# Design review: a minibinder against a bacterial primase C-terminal 1 domain-containing protein

Target sequence: MIIQEEHNIDFFKNQMPNKPYCTNNLDMGLSIRNKAKALEMLYLQANQPAIQTCLLFDLDKKNSFYTFEKVGLPIPHFITKTPKTGRCHYGYMLKAGVCKTQQARLKPLKYAAAVEMAMAKKLKADLGFAGLITKNPLNDHWSPFWSGADLYDLDYLADFVDLEKPQIQKKKSEAYGLGRNVNLFEDLRQYAYRTVLNFKKISTFEKFENELLLKAQGLNTFCNPQNPLQYKELKATARSIARWTWKNFDSHTFSLIQSNRGLKNKGKTKKTNVKNEMLDILMSKGVL

Starting binder: DEIIRRLLDRADQLWEEIELLRARIKVLALDDPDDDEQEARNDREIRRLLQQVTEKIQEHERLMDEVDVRNGGNDNEVYIYYFSPQIMALILR

Co-folded model of the target and the binder:
């Protein structure tokens, strides 16, 4: 059985240009290489000229990994981050790409532009980012995160943004029931953060992943009794949360979070840092 | 090979032109005018620009095919593209 993350990575590779622009050093310029060589480099072109299969965003903020959660957007299919600053690129992969040639139908083209702009505004992303080149989400330099979510369509994404136009609002209204995912997955993430260190200590990743899936199914039934989410979406998101949490939580990471909390300078941002919230939860539950 | 270098320089110029055209298309696509006549004018302009984009993409593909033929399908050599400040601004912002 191919897991959804592996399927999404294969989709990304298959949808890339055959001769992408790429580079290991932006100061030295871009090169044109075959796909295999470009996949080894630090920066690459993700979208073919004729069809956009990824919505790419440059988060213009340090330590911006969790911005999608804070603003209530779906989890990206991939996130890359600059090691020193934690500034991120987000990648949202589309089930059906957006045609960018003369064969494009104008209504879908305009709809895609409106959704992309609304998402960029909600993320407070760099509006000048054209997305020609992005941090390679298959290069470990960027500590890439792959969520394993099912591929999105624009109607789904539109449910999470405020589209100002009446025509666009009509389409959003038709997709209204999809916005419930954010609350369910926020609860699931907090559960994962509370439990992962214990699973690492006495169990396995596979059992942790299954635990999160069972929890997601319970949350779906209890919180969405009239219109529960599809199992494929629950599974993809639960697995994504499990993998990220398992990879990024260990005793060393926890010790660094504790050290930061020991500083007298508590963050006064309107939203608490997710790491700080995780630490508070873990301490309150007696995990640490 | 000097011929390959000139082909790549032209391909890079075409790519810059495509990105500028796409920026103009995006502005028009996000413009939601109140009257139907202005919307129709915007739609005609978007289609005109999309035609130009398509023609330039096709030319870029032809140039890359010629590069492949001249290079015997071998991609072991690194082609360092000189890029304009406009491309750098798009990449580094």
């Amino acid at each position: 059985m191919i897991i959804q993350e592996e399927h999404n990575i294969d989709f990304f590779k298959n949808q890339m240009p055959n001769k992408p622009y790429c580079t290991n050093n932006l100061d030295m310029g871009l090169s044109i290489r075959n796909k295999a060589k470009a996949l080894e480099m630090l920066y690459l072109q993700a979208n073919q000229p004729a069809i956009q299969t990824c919505l790419l965003f440059d988060l213009d903020k340090k330590n911006s990994f969790y911005t999608f959660e804070k603003v209530g957007l779906p989890i990206p299919h991939f996130i890359t981050k600059t090691p020193k600053t934690g500034r991120c690129h987000y990648g949202y992969m589309l089930k059906a790409g957006v045609c960018k040639t003369q064969q494009a139908r104008l209504k879908p083209l305009k709809y895609a532009a409106a959704v992309e702009m609304a998402m960029a505004k909600k993320l407070k992303a760099d509006l000048g980012f054209a997305g020609l080149i992005t941090k390679n989400p298959l290069n470990d330099h960027w500590s890439p995160f792959w969520s394993g979510a099912d591929l999105y369509d624009l109607d789904y994404l539109a449910d999470f943004v405020d589209l100002e136009k009446p025509q666009i609002q009509k389409k959003k209204s038709e997709a209204y029931g999809l916005g419930r995912n954010v609350n369910l997955f926020e609860d699931l993430r907090q559960y994962a953060y509370r439990t992962v260190l214990n699973f690492k200590k006495i169990s396995t990743f596979e059992k942790f992943e299954n635990e999160l899936l069972l929890k997601a199914q319970g949350l779906n039934t209890f919180c969405n009794p009239q219109n529960p989410l599809q199992y494929k979406e629950l599974k993809a998101t639960a697995r994504s949360i499990a993998r990220w949490t398992w990879k990024n939580f260990d005793s060393h990471t926890f010790s660094l979070i504790q050290s930061n909390r020991g500083l007298k300078n508590k963050g006064k941002t309107k939203k608490t840092n997710v790491k700080n919230e995780m630490l508070d939860i873990l301490m309150s539950k007696g995990v640490l | 090979d000097e011929i390959i270098r000139r082909l790549l320089d032209r391909a890079d110029q075409l790519w810059e032109e495509i990105e500028l055209l796409r920026a103009r298309i995006k502005v028009l696509a996000l413009d939601d005018p109140d009257d139907d006549e202005q919307e129709a004018r915007n739609d005609r302009e978007i289609r005109r620009l999309l035609q130009q984009v398509t023609e330039k993409i096709q030319e870029h593909e032809r140039l890359m095919d010629e590069v492949d033929v001249r290079n015997g399908g071998n991609d072991n050599e690194v082609y360092i593209y000189y890029f304009s400040p406009q491309i750098m601004a798009l990449i580094l912002r």

All structures and binding outcomes here come from prediction rather than measurement.

## Helix 1 and the C-terminal segment

Met88→Val, applied to the starting binder, yields a mutant predicted to bind about as well as its parent. In helix 3, Met88 rests against target Leu26, whereas valine meets target Trp244 in a shifted pose. Binder Leu92 also leaves target Leu26, suggesting that these contacts are replaceable. Methionine stays.

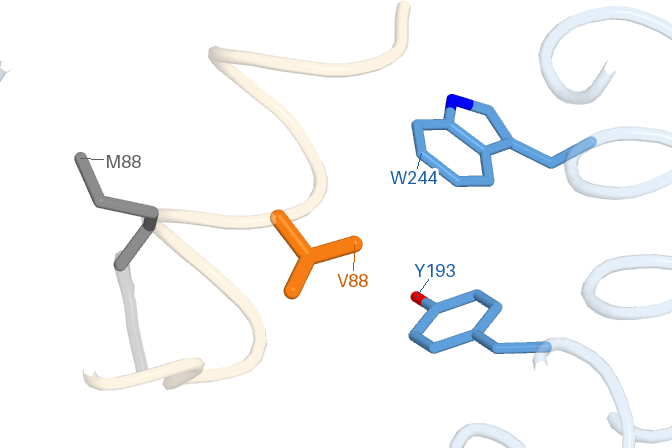
Met88→Val near target Tyr193 and Trp244, with the old binder overlaid on the new pose, the old side chain gray, the new one orange and target residues blue. In every panel, a dashed line is a polar contact in that particular model; the description keeps to bonds found in a majority of the models.

Seemingly, the Leu30→Phe mutant's predicted affinity is lower than the parent's. Binder Leu30, in helix 1, lies against Ala113 and Met117 of a target helix. Phenylalanine keeps the methionine contact but moves to target Ala114, and binder Met88 loses target Leu26 as the pose changes. Both side chains are hydrophobic, so the ring's size or shape is the likely problem. Leucine is retained.

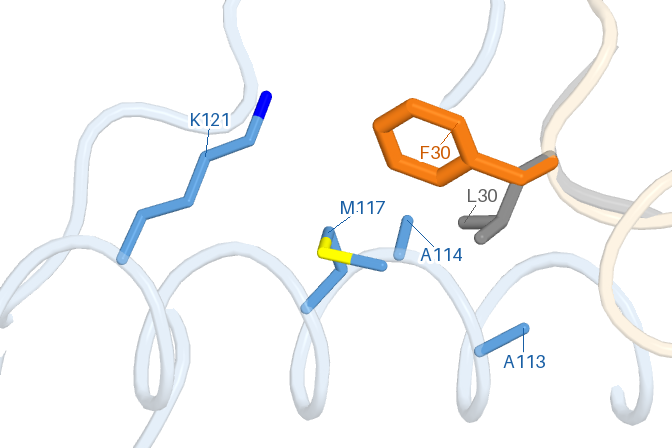
Leu30→Phe beside target Ala113, Ala114, Met117 and Lys121.

The computed verdict on Glu19→His is improved binding. Glutamate at this helix 1 position only grazes target Leu132, while histidine settles against it. A largely neutral ring plausibly suits that nonpolar neighbor better than a carboxylate does. The pose also adjusts: binder Trp15 reaches target Leu30 and binder His60 hydrogen-bonds to target Tyr21, although binder Val78 and Met88 lose contacts. This mutant becomes the parent.

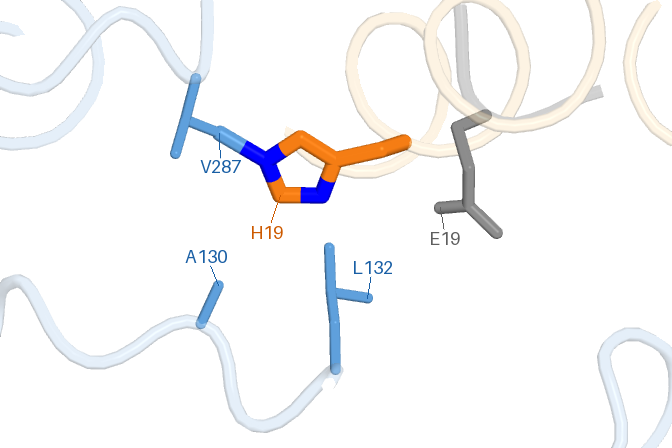
Glu19→His with target Ala130, Leu132 and Val287.

When Trp15→Phe/Pro85→Tyr is introduced into the parent, predicted binding holds steady. In helix 1, phenylalanine preserves tryptophan's contacts with target Tyr21 and Leu132 but not with target Leu30, so a smaller aromatic may suffice. Position 85, in helix 3, has no lasting target contact with either side chain. Neither substitution is kept.

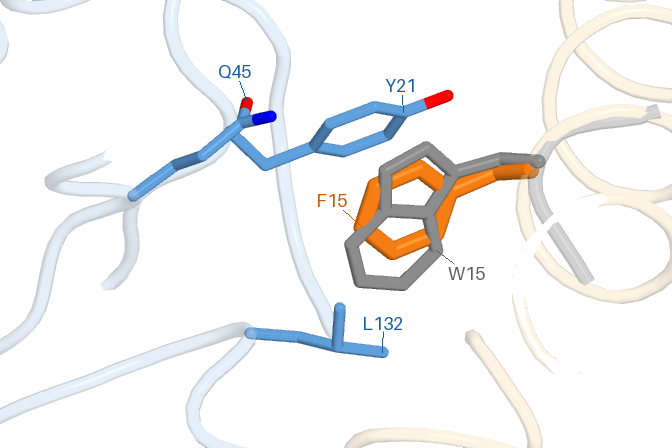
Trp15→Phe, overlaid in the new pose, with target Tyr21, Gln45 and Leu132.

Arg93→Gly yields a binder modelled as equivalent to the parent. The binder's terminal arginine forms a salt bridge with target Asp126 but also sits near the positive charge of target Lys285. Glycine merely brushes target Asp58, Asp126, Gly128 and Phe129. Removing an attraction and a repulsion together may roughly cancel out. The parent is unchanged.

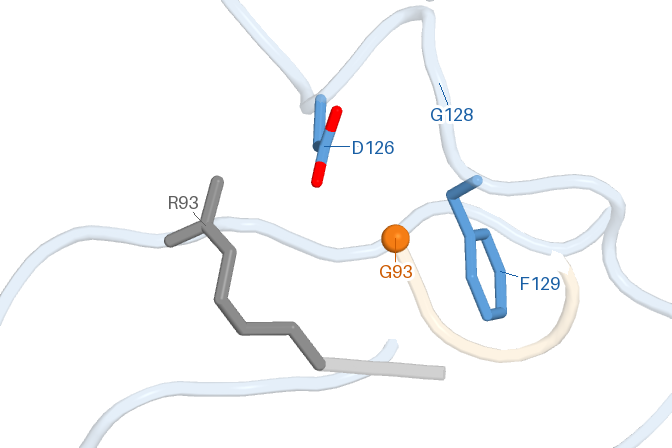
Arg93→Gly, overlaid in the new pose, with target Asp126, Gly128 and Phe129.

The Ile80→Val/Pro85→Glu mutant's predicted affinity appears to match the parent's. Binder Ile80, in the loop before helix 3, shares a backbone hydrogen bond with target Leu30; valine only skims target Leu30 and Ser31. Glu85 finds no stable partner, and binder Arg93 loses its salt bridge to target Asp126. The contacts do not explain why these losses are tolerated. Neither substitution is carried forward.

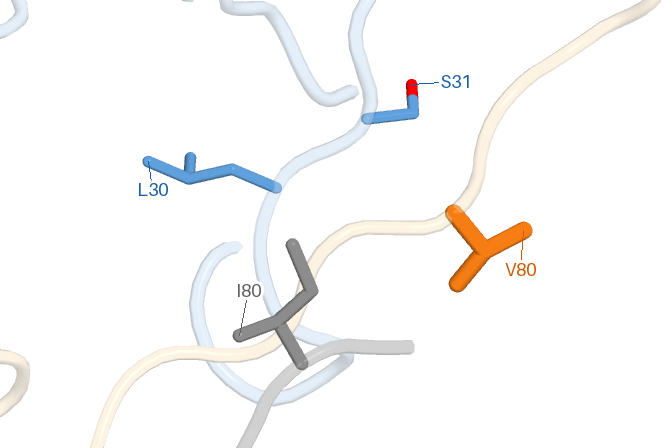
Ile80→Val, overlaid in the new pose, with target Leu30 and Ser31.

For Asp32→Glu, the computed verdict is unchanged binding. In the loop after helix 1, aspartate touches target Ile168 and lies close to the similarly charged target Glu164. The longer glutamate meets target Pro166 instead, and binder Phe83 picks up target Met28. Exchanging partners to so little effect suggests a peripheral position. Aspartate stays.

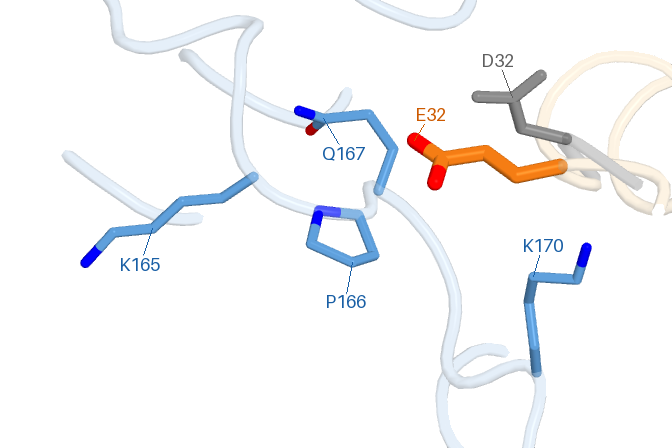
Asp32→Glu, overlaid in the new pose, with target Lys165, Pro166, Gln167 and Lys170.

When Arg22→His/Arg93→Gly is introduced, predicted binding improves. In helix 1, Arg22 hydrogen-bonds to the backbones of target Pro49 and Lys100. Histidine keeps the bond to Lys100 and nestles against both residues. Gly93 again gives up both the salt bridge and the like-charge encounter. In the shifted pose, binder Trp15 trades target Leu30 for Gln45, binder Asp12 leans on target Tyr21, and binder Leu50 reaches target Lys100. Because Arg93→Gly alone is neutral, His22 probably drives the gain, either by itself or together with Gly93. The double mutant becomes the parent.

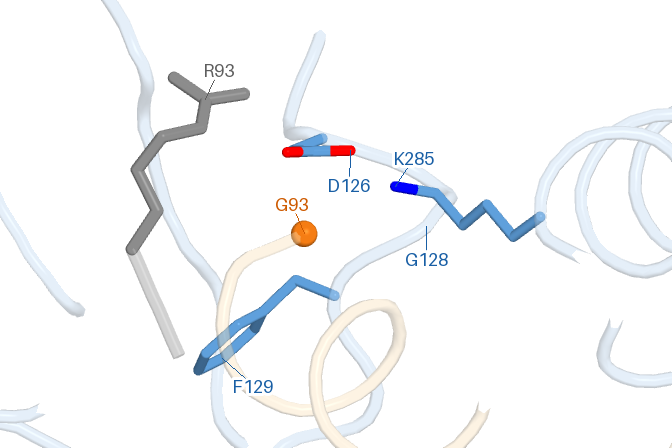
Arg93→Gly in the double mutant, overlaid in the new pose, with target Asp126, Gly128, Phe129 and Lys285.

## The target's N-terminal loops and the helix around its Met117

His22→Gln/Asp75→Glu yields a binder predicted to be on a par with the parent. Glutamine replaces histidine's contacts with a hydrogen bond to the backbone of target Pro49, hinting that a ring is not essential here. In the loop after helix 2, Glu75 preserves aspartate's salt bridge to target Arg33 and hydrogen bond to the backbone of target Asn34, although binder Glu77 lets go of that arginine. Neither substitution is adopted.

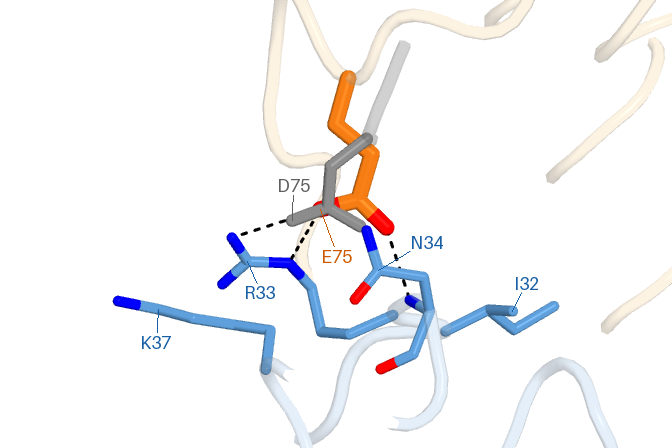
Asp75→Glu with target Ile32, Arg33, Asn34 and Lys37.

The modelled affinity of Leu30→Phe/Asp31→Leu is lower than the parent's. Phe30 keeps target Met117 but exchanges target Ala113 for Lys165. In the adjoining binder loop, Asp31 forms a salt bridge with target Lys275, whereas the uncharged leucine finds no consistent partner. Phenylalanine is already unfavorable alone in the starting binder, so any added cost of losing the salt bridge remains uncertain. The parent stands.

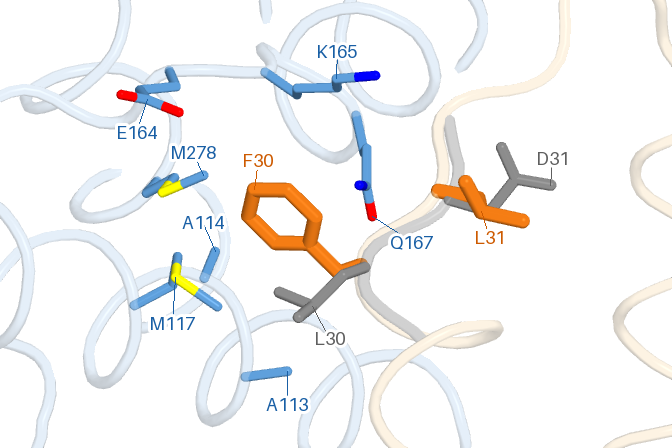
Leu30→Phe/Asp31→Leu with target residues including Ala113, Met117, Lys165 and Met278.

The predicted verdict on Asp12→Met/Ile80→Tyr is unchanged binding. In helix 1, methionine gives up aspartate's hydrogen bond to target Tyr21 and lies across target Tyr21, Ser31 and Ile32. Tyr80 spreads over target Met28, Leu30 and Ser31, where isoleucine touches target Gly29. The broader packing may offset the loss of that hydrogen bond and of binder Glu77's salt bridge to target Arg33. Both substitutions are set aside.

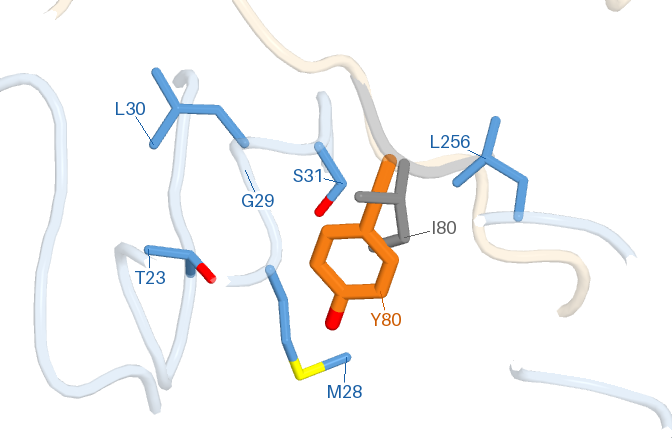
Ile80→Tyr, overlaid in the new pose, with target residues including Met28, Gly29, Leu30 and Ser31.

When Leu30→Lys is introduced into the parent, computed binding declines. Lysine still reaches target Ala113 and Met117, so the partners alone do not account for the drop. A likely cause is the cost of bringing a charged, flexible side chain onto a nonpolar patch. The pose also moves, and binder Glu77 loses its packing against target Arg33. Leucine stays.

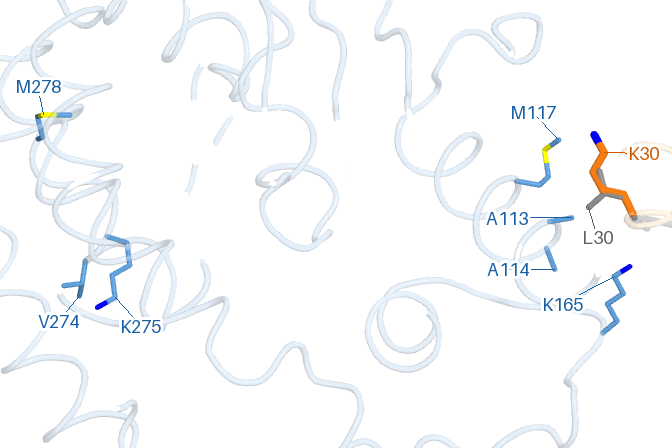
Leu30→Lys with target residues including Ala113, Met117, Lys275 and Met278.

Leu30→Ser/Leu92→Asp yields a binder predicted to be looser than the parent. Serine remains against target Ala113 and Met117 but offers much less nonpolar surface. In helix 3, Leu92 lightly touches target Leu26, Asp58 and Asp126, and aspartate retains only the glancing Leu26 contact. Poorer packing at binder position 30 would fit the other mutants there, but a new negative charge near acidic target residues could also contribute. Neither substitution is kept.

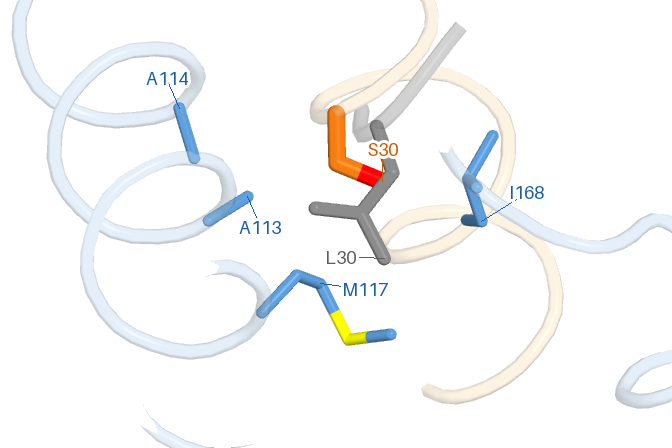
Leu30→Ser, overlaid in the new pose, with target Ala113, Ala114, Met117 and Ile168.

## Around target Tyr21

Seemingly, the Asp12→His mutant's predicted affinity is higher than the parent's. Both side chains touch target Tyr21 and hydrogen-bond to it. Histidine may do better by combining that bond with a ring suited to aromatic packing; aspartate lacks the ring, and the earlier methionine offers neither. Changes farther away could matter too: binder Met64 moves from target Ile32 to Lys19, the backbone of binder Gly73 bonds to target Asn34, and binder Val78 replaces Glu77 in resting against target Arg33. This mutant becomes the parent.

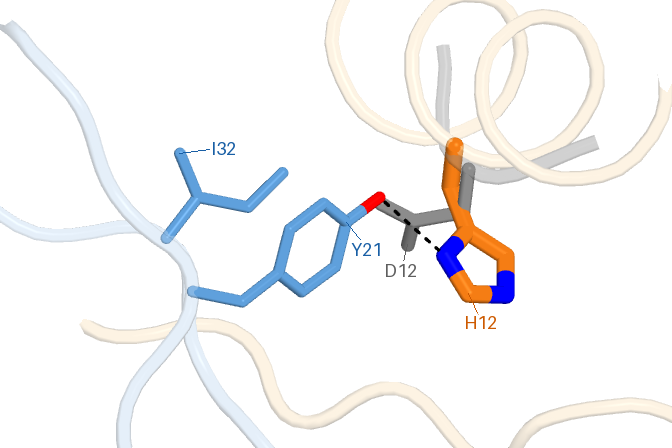
Asp12→His with target Tyr21 and Ile32.

The computed verdict on Phe83→Val is unchanged binding. In the loop before helix 3, phenylalanine spans target Tyr21 and Leu30, while valine reaches only the leucine. Binder Ile91 gains target Leu26 as binder Trp15 loses target Gln45. A smaller hydrophobic side chain thus appears adequate, but the parent keeps phenylalanine.

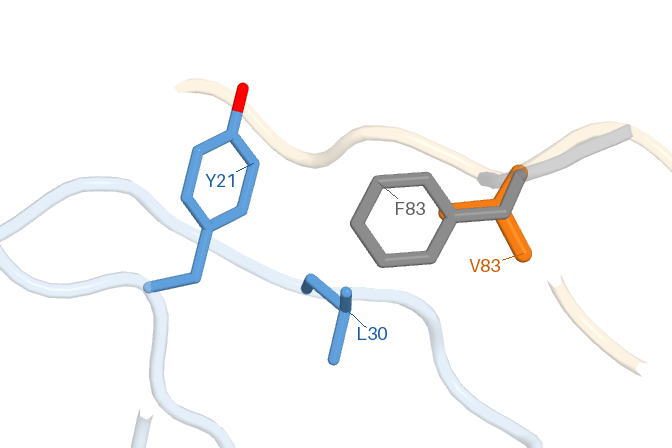
Phe83→Val with target Tyr21 and Leu30.

## The interface as a whole

The best design carries Asp12→His/Glu19→His/Arg22→His/Arg93→Gly and is predicted to bind far better than the starting binder.

Final binder: DEIIRRLLDRAHQLWEEIHLLHARIKVLALDDPDDDEQEARNDREIRRLLQQVTEKIQEHERLMDEVDVRNGGNDNEVYIYYFSPQIMALILG

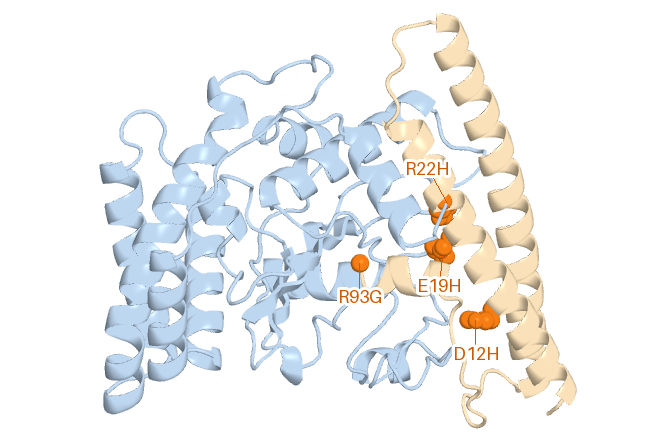
The final complex, with the target pale blue, the binder pale orange and side chains that differ from the start as orange spheres.

The predictions favor a helix 1 face that combines ring packing with hydrogen bonding: His12 against target Tyr21, an aromatic at position 15 against target Tyr21 and Leu132, and His19 against target Pro49 and Leu132. Binder position 22 suits a compact hydrogen-bond donor to the target backbone, either histidine or possibly glutamine.

Other modelled contacts are untested by substitution. Binder Lys26 pairs with target Glu116, binder Glu39 and Asp43 with target Lys110, and binder Asp68 with target Lys19. Binder Ile46, Leu50 and Ile57 line helix 2 with nonpolar contacts, while binder Tyr81 and Leu90 form backbone hydrogen bonds with target Leu30 and Ala130, respectively.

The predictions accept either acid at binder position 75, facing target Arg33, and tolerate the changes tried at binder positions 32, 80, 83, 85, 88 and 93. They are strictest at binder position 30, favoring leucine against target Ala113 and Met117 and disfavoring a bulky aromatic, a positive charge and probably a small polar residue. Binder Asp31 and Leu92 are safest left alone, although each is replaced only alongside a change at position 30.